# Editing a minibinder against a nucleotidyltransferase domain-containing protein

Target sequence: MTRDIQPLLRKIVEILVTEYQPERIILFGSRAYGESDRTSDIDLLILKETDKSFPKRWAEVCELTAEIVGTIPFSPLVITPAELEKRCAKGDQFFEEILTRGKVLYARRG

Starting binder sequence: SLEEEIKDILREIIEEAEKSNNPQLMRQVLKLPKEILNPDFQQKLKSPEDYKVVIDVLRKYLKRIKELNKQ

All structures and outcomes described here were computed, and none was confirmed by experiment.

## Design 1: D50->E and R64->L

In the starting binder's fourth helix, D50 hydrogen-bonded to target S53 and lay against P55, while R64 rested on target G70. Predicted binding deteriorated after D50->E and R64->L. No reliable placement emerged to explain the loss or assign it to either edit, and the starting binder remained the working design.

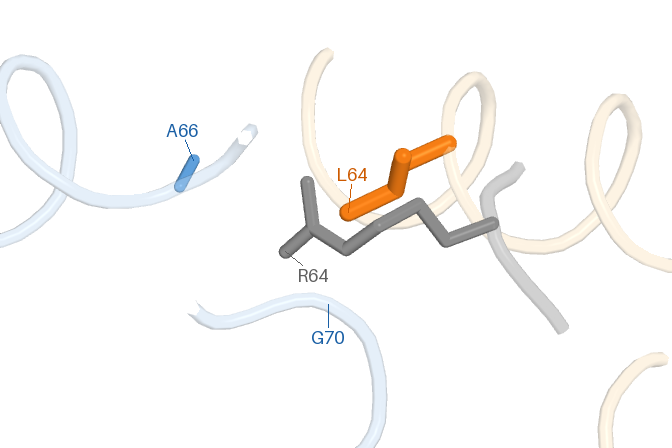
R64->L near target A66 and G70, with the old side chain gray, the new one orange and target residues blue. Dashes in these pictures mark polar contacts in a single prediction; the text follows the consensus of the predictions, so the two can differ.

## Design 2: E35->Q

Binder E35, in helix 2, hydrogen-bonded to target W58 and S75. E35->Q appeared to improve predicted binding greatly, and this became the working design. Glutamine kept the bond to W58, nestled against W58 and S75, and hydrogen-bonded to the backbone of target F74. Unlike a carboxylate, an amide is neutral and can donate hydrogen bonds, which probably suited a site between an aromatic ring and a strand backbone.

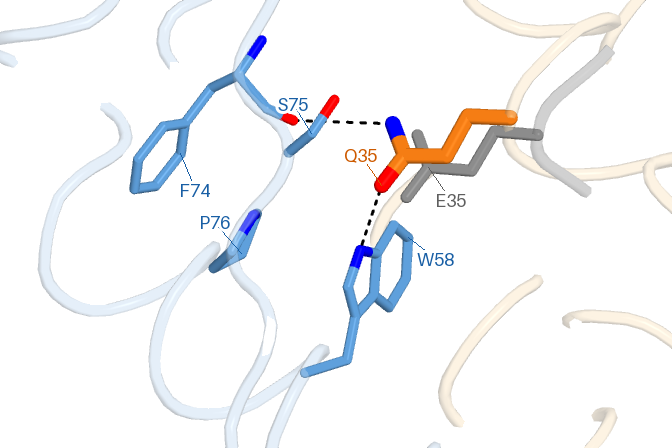
E35->Q beside target W58, F74, S75 and P76.

## Design 3: Y61->R

Binder Y61, in helix 4, lay against target T71 and hydrogen-bonded to its backbone. Modelled engagement by the Y61->R variant waned sharply, and it was discarded. Arginine found no lasting partner. Binder Q24 took up contact with T71, Q28 traded its bond to T71 for the target's G70 backbone, and K31 lost target T39 and P73. The rigid tyrosine had probably helped hold this target loop in register.

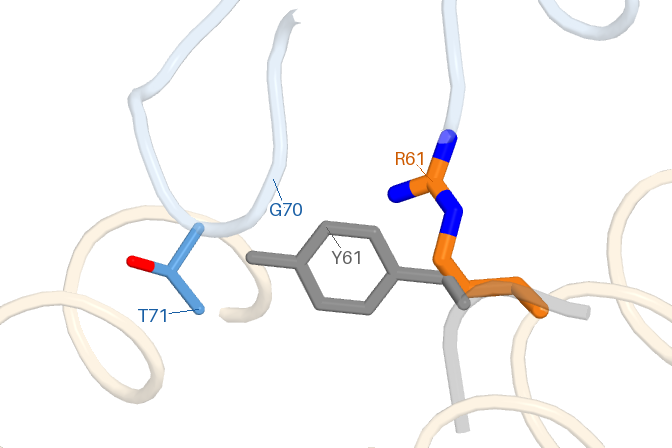
Y61->R near target G70 and T71.

## Design 4: Q24->E and Q28->R

In binder helix 2, Q24 only grazed target R38 and T39, while Q28 hydrogen-bonded to target T71 and touched P73. Q24->E with Q28->R was judged neutral for predicted binding, so the working design stood. E24 formed a salt bridge with R38, and R28 kept the T71 bond while lying along target T71, I72 and P73. Binder Q35 and K44 lost packing against target W58 and P55, respectively, perhaps offsetting those gains.

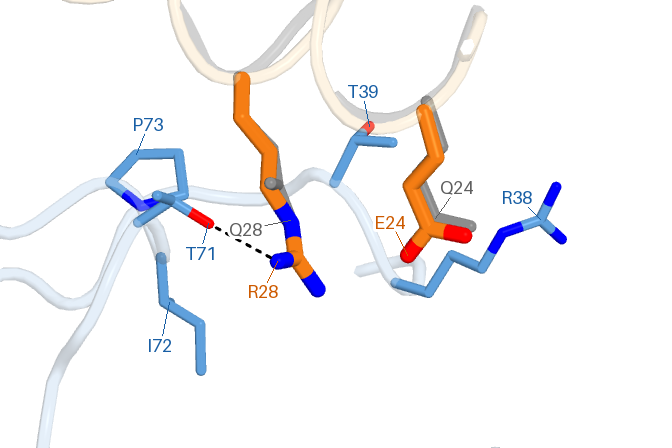
Q24->E and Q28->R beside target R38, T39, T71, I72 and P73.

## Design 5: Q35->I and D50->M

Binder Q35 hydrogen-bonded to target W58 and the F74 backbone, and D50 to target S53. Predicted binding deteriorated severely after Q35->I and D50->M, and neither was kept. The complex could not be modelled with confidence. Both edits removed hydrogen-bonding groups, a plausible cause, although their effects could not be separated.

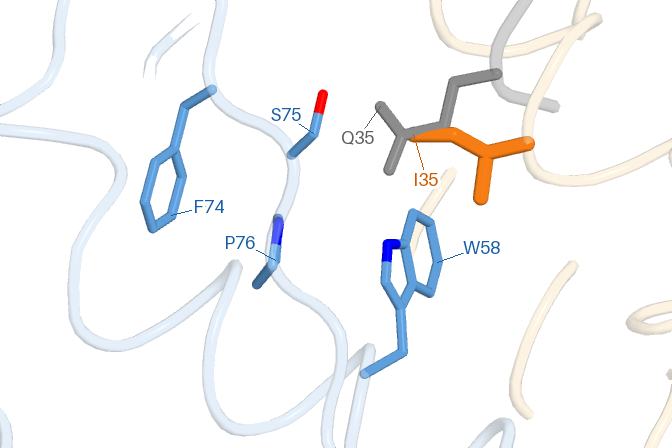
Q35->I near target W58, F74, S75 and P76.

## Design 6: Q24->D and Y61->I

Binder Q24 skimmed target R38 and T39, while Y61 held target T71. Q24->D with Y61->I appeared to impair predicted binding greatly, and the pair was dropped. D24 formed a salt bridge with target R3, but I61 made no persistent contact. Binder L25 and Q28 also lost their hold on T71. The disruption resembled design 3, suggesting the missing tyrosine as a cause, though D24 may have contributed.

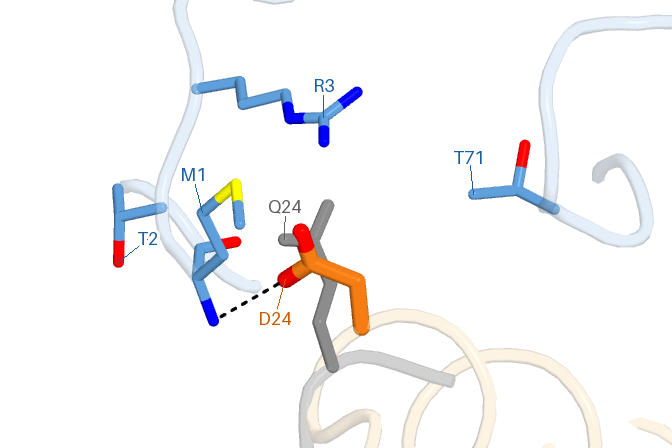
Q24->D near target M1, T2, R3 and T71, with the old binder laid onto the new pose.

## Design 7: Q24->E and V53->A

Binder Q24 lay at the fringe of target R38 and T39, and V53, in helix 4, touched target P55, K56 and A59. Modelled engagement by the variant carrying Q24->E and V53->A intensified, making it the working design. E24 rested against R38 in a salt bridge. A53 touched only K56, and binder E49 lost its salt bridge to that lysine. The new charge pair may have helped, or alanine may have let the helices settle together; this design could not distinguish them.

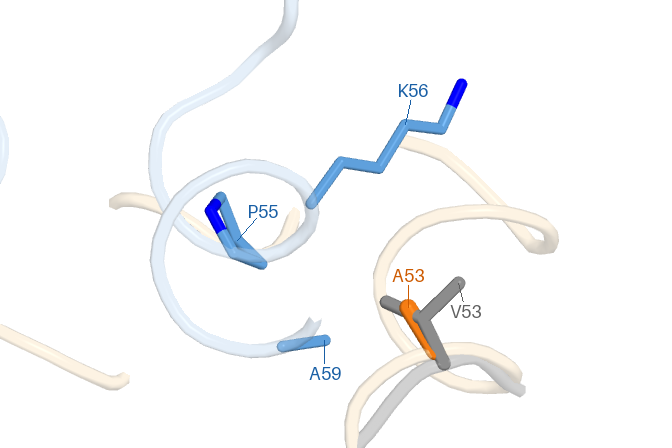
V53->A beside target P55, K56 and A59.

## Design 8: Q28->R and E49->D

Binder Q28 hydrogen-bonded to target T71 and lay against T71 and P73, while E49, in helix 4, only brushed target K56. The prediction for Q28->R with E49->D was neutral, and neither was adopted. R28 preserved glutamine's contacts and added target I72, while D49 stayed marginal. The existing interactions were largely intact, which probably explained the tolerance.

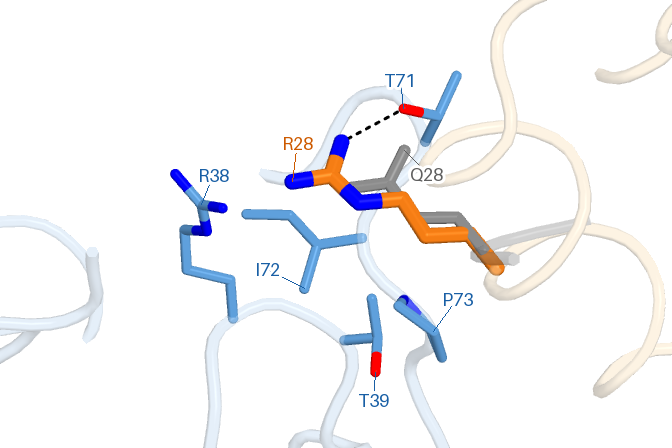
Q28->R near target R38, T39, T71, I72 and P73.

## Design 9: Q28->R and Q42->M

Binder Q28 sat against target T71 and P73, whereas Q42, in helix 3, had no regular partner on the target. Predicted binding remained comparable after Q28->R and Q42->M, leaving the working design unchanged. R28 again reached target I72. M42 stayed out of contact, so its added hydrophobicity presumably had nothing to act on.

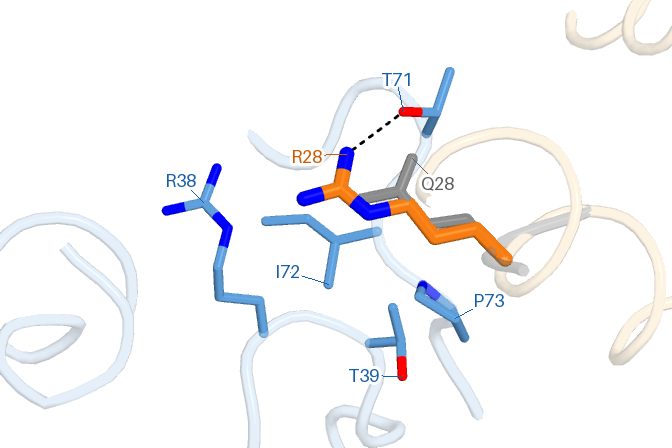
Q28->R beside target R38, T39, T71, I72 and P73.

## Design 10: Q28->R

Binder Q28, with its bond to target T71 and contact with P73, was now edited alone. Q28->R appeared to have no effect on predicted binding and was not retained. Arginine kept the bond and added contact with target I72 to no evident benefit, suggesting that either long polar side chain would serve. This variant differed from design 4 only by V53->A, an indirect hint that alanine contributed to the gain in design 7.

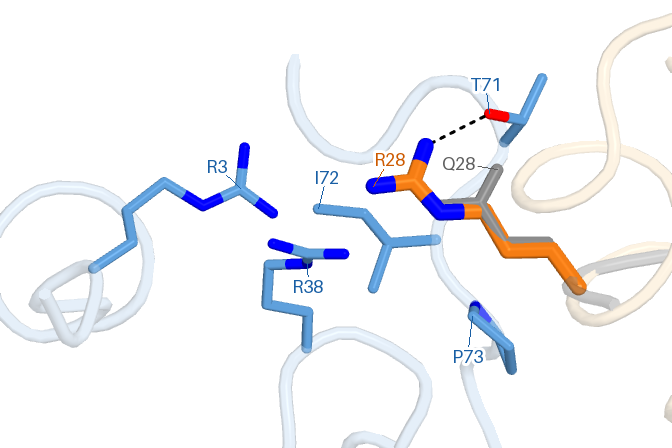
Q28->R near target R3, R38, T71, I72 and P73.

## Design 11: Q28->Y and E49->K

Binder Q28 bonded to target T71, and E49 lay at the edge of target K56. Modelled engagement by the variant carrying Q28->Y and E49->K waned steeply, and it was set aside. No dependable binding arrangement was found. Tyrosine may have crowded the target loop, or K49 may have repelled K56, but neither idea could be checked.

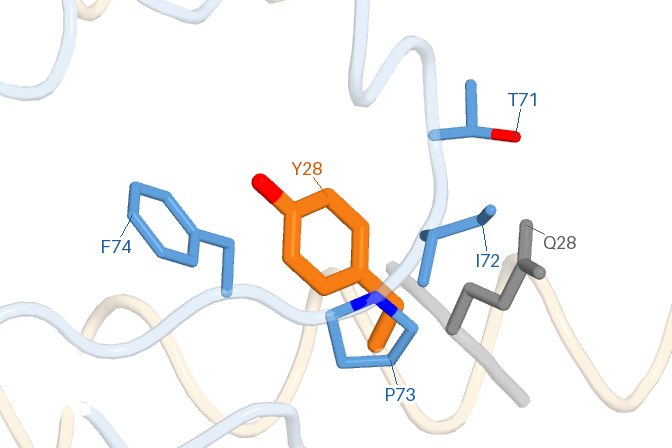
Q28->Y near target T71, I72, P73 and F74.

## Design 12: L32->V and D40->E

Neither binder L32, in helix 2, nor D40, in helix 3, touched the target consistently. L32->V with D40->E was judged neutral for predicted binding, and the working design stood. V32 remained out of contact, E40 reached target R87 in a salt bridge, and binder A53 lost contact with target K56. Water competes for peripheral charges, so the new bridge may have been worth little.

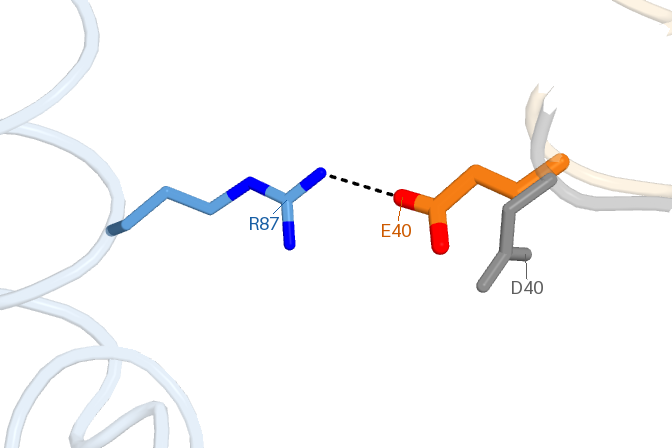
D40->E beside target R87.

## Design 13: E24->D and Y61->Q

Binder E24 lay against target R38 in a salt bridge, and Y61 bonded to the target's T71 backbone. Predicted binding deteriorated markedly after E24->D and Y61->Q, so both were dropped. D24 kept the bridge without the packing, while Q61 found no stable partner. Binder Q28 switched its bond from T71 to the target's G70 backbone, and K31 lost target T39. This echoed design 3, again implicating the loss of tyrosine without clearing the shorter acid.

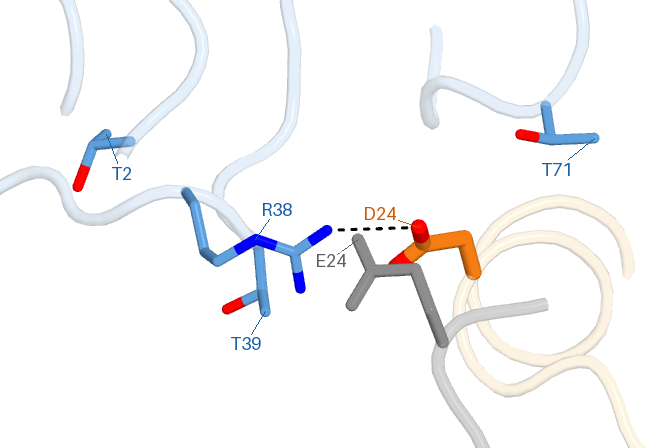
E24->D near target T2, R38, T39 and T71.

## Design 14: L45->T and R64->T

Binder L45, in the loop before helix 4, rested on target P55, and R64 hydrogen-bonded to the target's G70 backbone. L45->T with R64->T appeared to impair predicted binding severely, and neither was kept. The binder moved: T45 met target S53, T64 lost contact, and binder Q28 and K31 gave up their bonds to target T71 and T39. Shortening side chains at opposite ends of the interface may have freed the binder to slide.

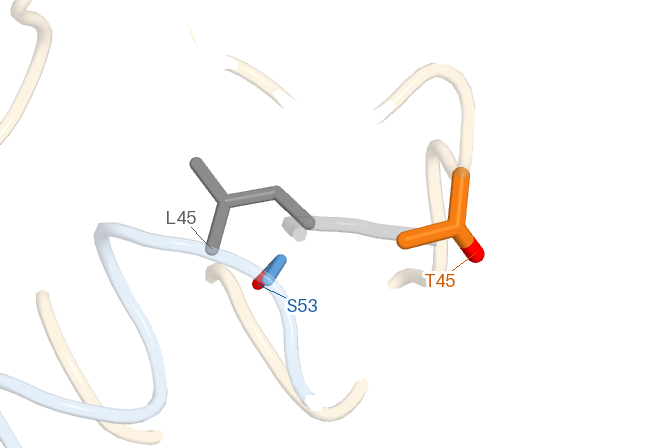
L45->T near target S53, with the old binder laid onto the new pose.

## Design 15: Q28->V

Binder Q28 both touched target T71 and P73 and hydrogen-bonded to T71. Modelled engagement by the Q28->V variant waned sharply, and glutamine stayed. Valine touched target T71, I72 and P73, as arginine had, but could not supply the hydrogen bond. Binder L25, K31 and Q35 also lost contacts. The contrast with arginine suggested that reach and hydrogen bonding mattered more here than extra packing.

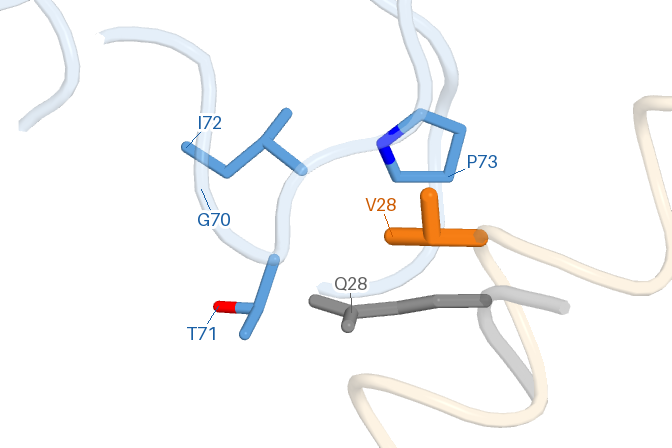
Q28->V beside target G70, T71, I72 and P73.

## Design 16: Q35->F

Binder Q35 lay against target W58 and S75, bonding to W58 and the F74 backbone. The prediction for Q35->F was strongly unfavorable, and the edit was discarded. Phenylalanine retained only packing against W58. Aromatic contact apparently could not replace the amide's hydrogen bonds, consistent with the result for isoleucine in design 5.

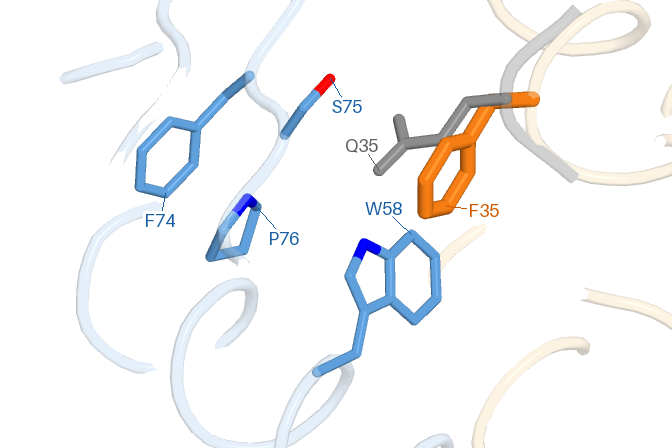
Q35->F beside target W58, F74, S75 and P76.

## Design 17: K31->A and I36->Q

In binder helix 2, K31 bonded to the target's T39 backbone, formed a salt bridge with D41 and touched P73, while I36 lay against target W58. Predicted binding deteriorated greatly after K31->A and I36->Q, and neither was adopted. The binder's position was too uncertain to interpret. Losing lysine's polar links or placing a polar group against W58 could each have been responsible.

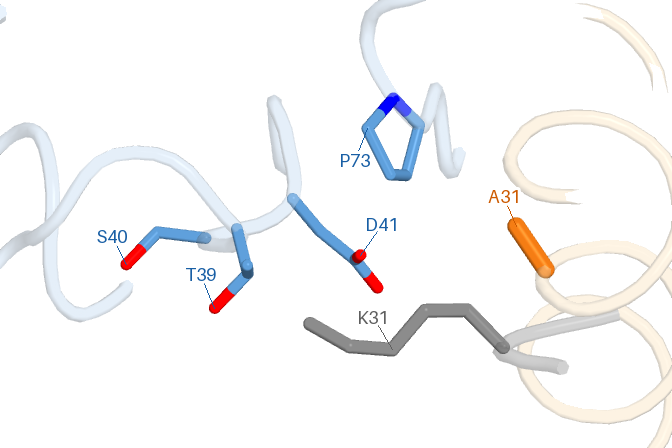
K31->A near target T39, S40, D41 and P73.

## Design 18: V57->M

Binder V57, in helix 4, fitted against target W58, A59 and C62. V57->M appeared to impair predicted binding greatly, and valine stayed. Methionine kept those contacts and reached target E63, but binder Q28, K31 and Q35 lost their bonds to target T71, T39 and F74, respectively. Despite some new contacts nearby, the longer side chain probably pushed helix 2 out of alignment.

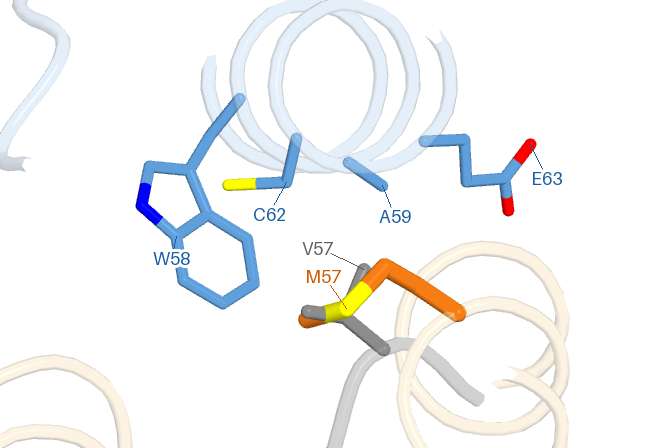
V57->M beside target W58, A59, C62 and E63.

## The final design

Design 7 was the best overall, carrying Q24->E, E35->Q and V53->A. Its interface was modelled with confidence, and its predicted binding far exceeded that of the starting binder.

Final binder sequence: SLEEEIKDILREIIEEAEKSNNPELMRQVLKLPKQILNPDFQQKLKSPEDYKAVIDVLRKYLKRIKELNKQ

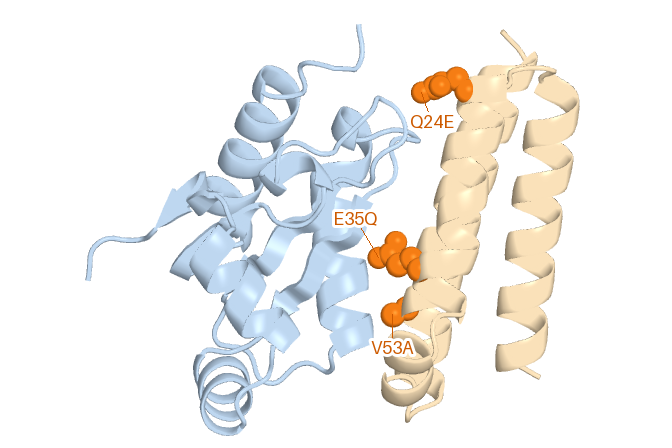
The final complex, with the target pale blue, the binder pale orange and side chains differing from the start shown as orange spheres.

## What this target wants from a binder

Around target W58, the predictions favored a neutral amide at binder position 35, able to bond to both the tryptophan and the F74 backbone. Binder I36, F41, V54 and V57 supplied the hydrophobic surroundings, with compact valine preferred to methionine at 57.

Along the target loop from G70 to P73, they favored tyrosine at binder position 61 and a long hydrogen-bonding side chain, glutamine or arginine, at 28. Binder K31 linked this region to target T39 and D41. K31, I36, L45, D50 and R64 were edited only in pairs, all predicted to bind less well, so retaining them was supported only tentatively. Glutamate at 24, facing target R38, and alanine at 53 were favored together.

The predictions argued against a carboxylate or hydrophobe at 35, valine at 28, replacing Y61 and lengthening V57. Peripheral edits at 32, 40 and 42 offered no gain, and added contacts were no substitute for the hydrogen bonds to target T39, T71 and F74.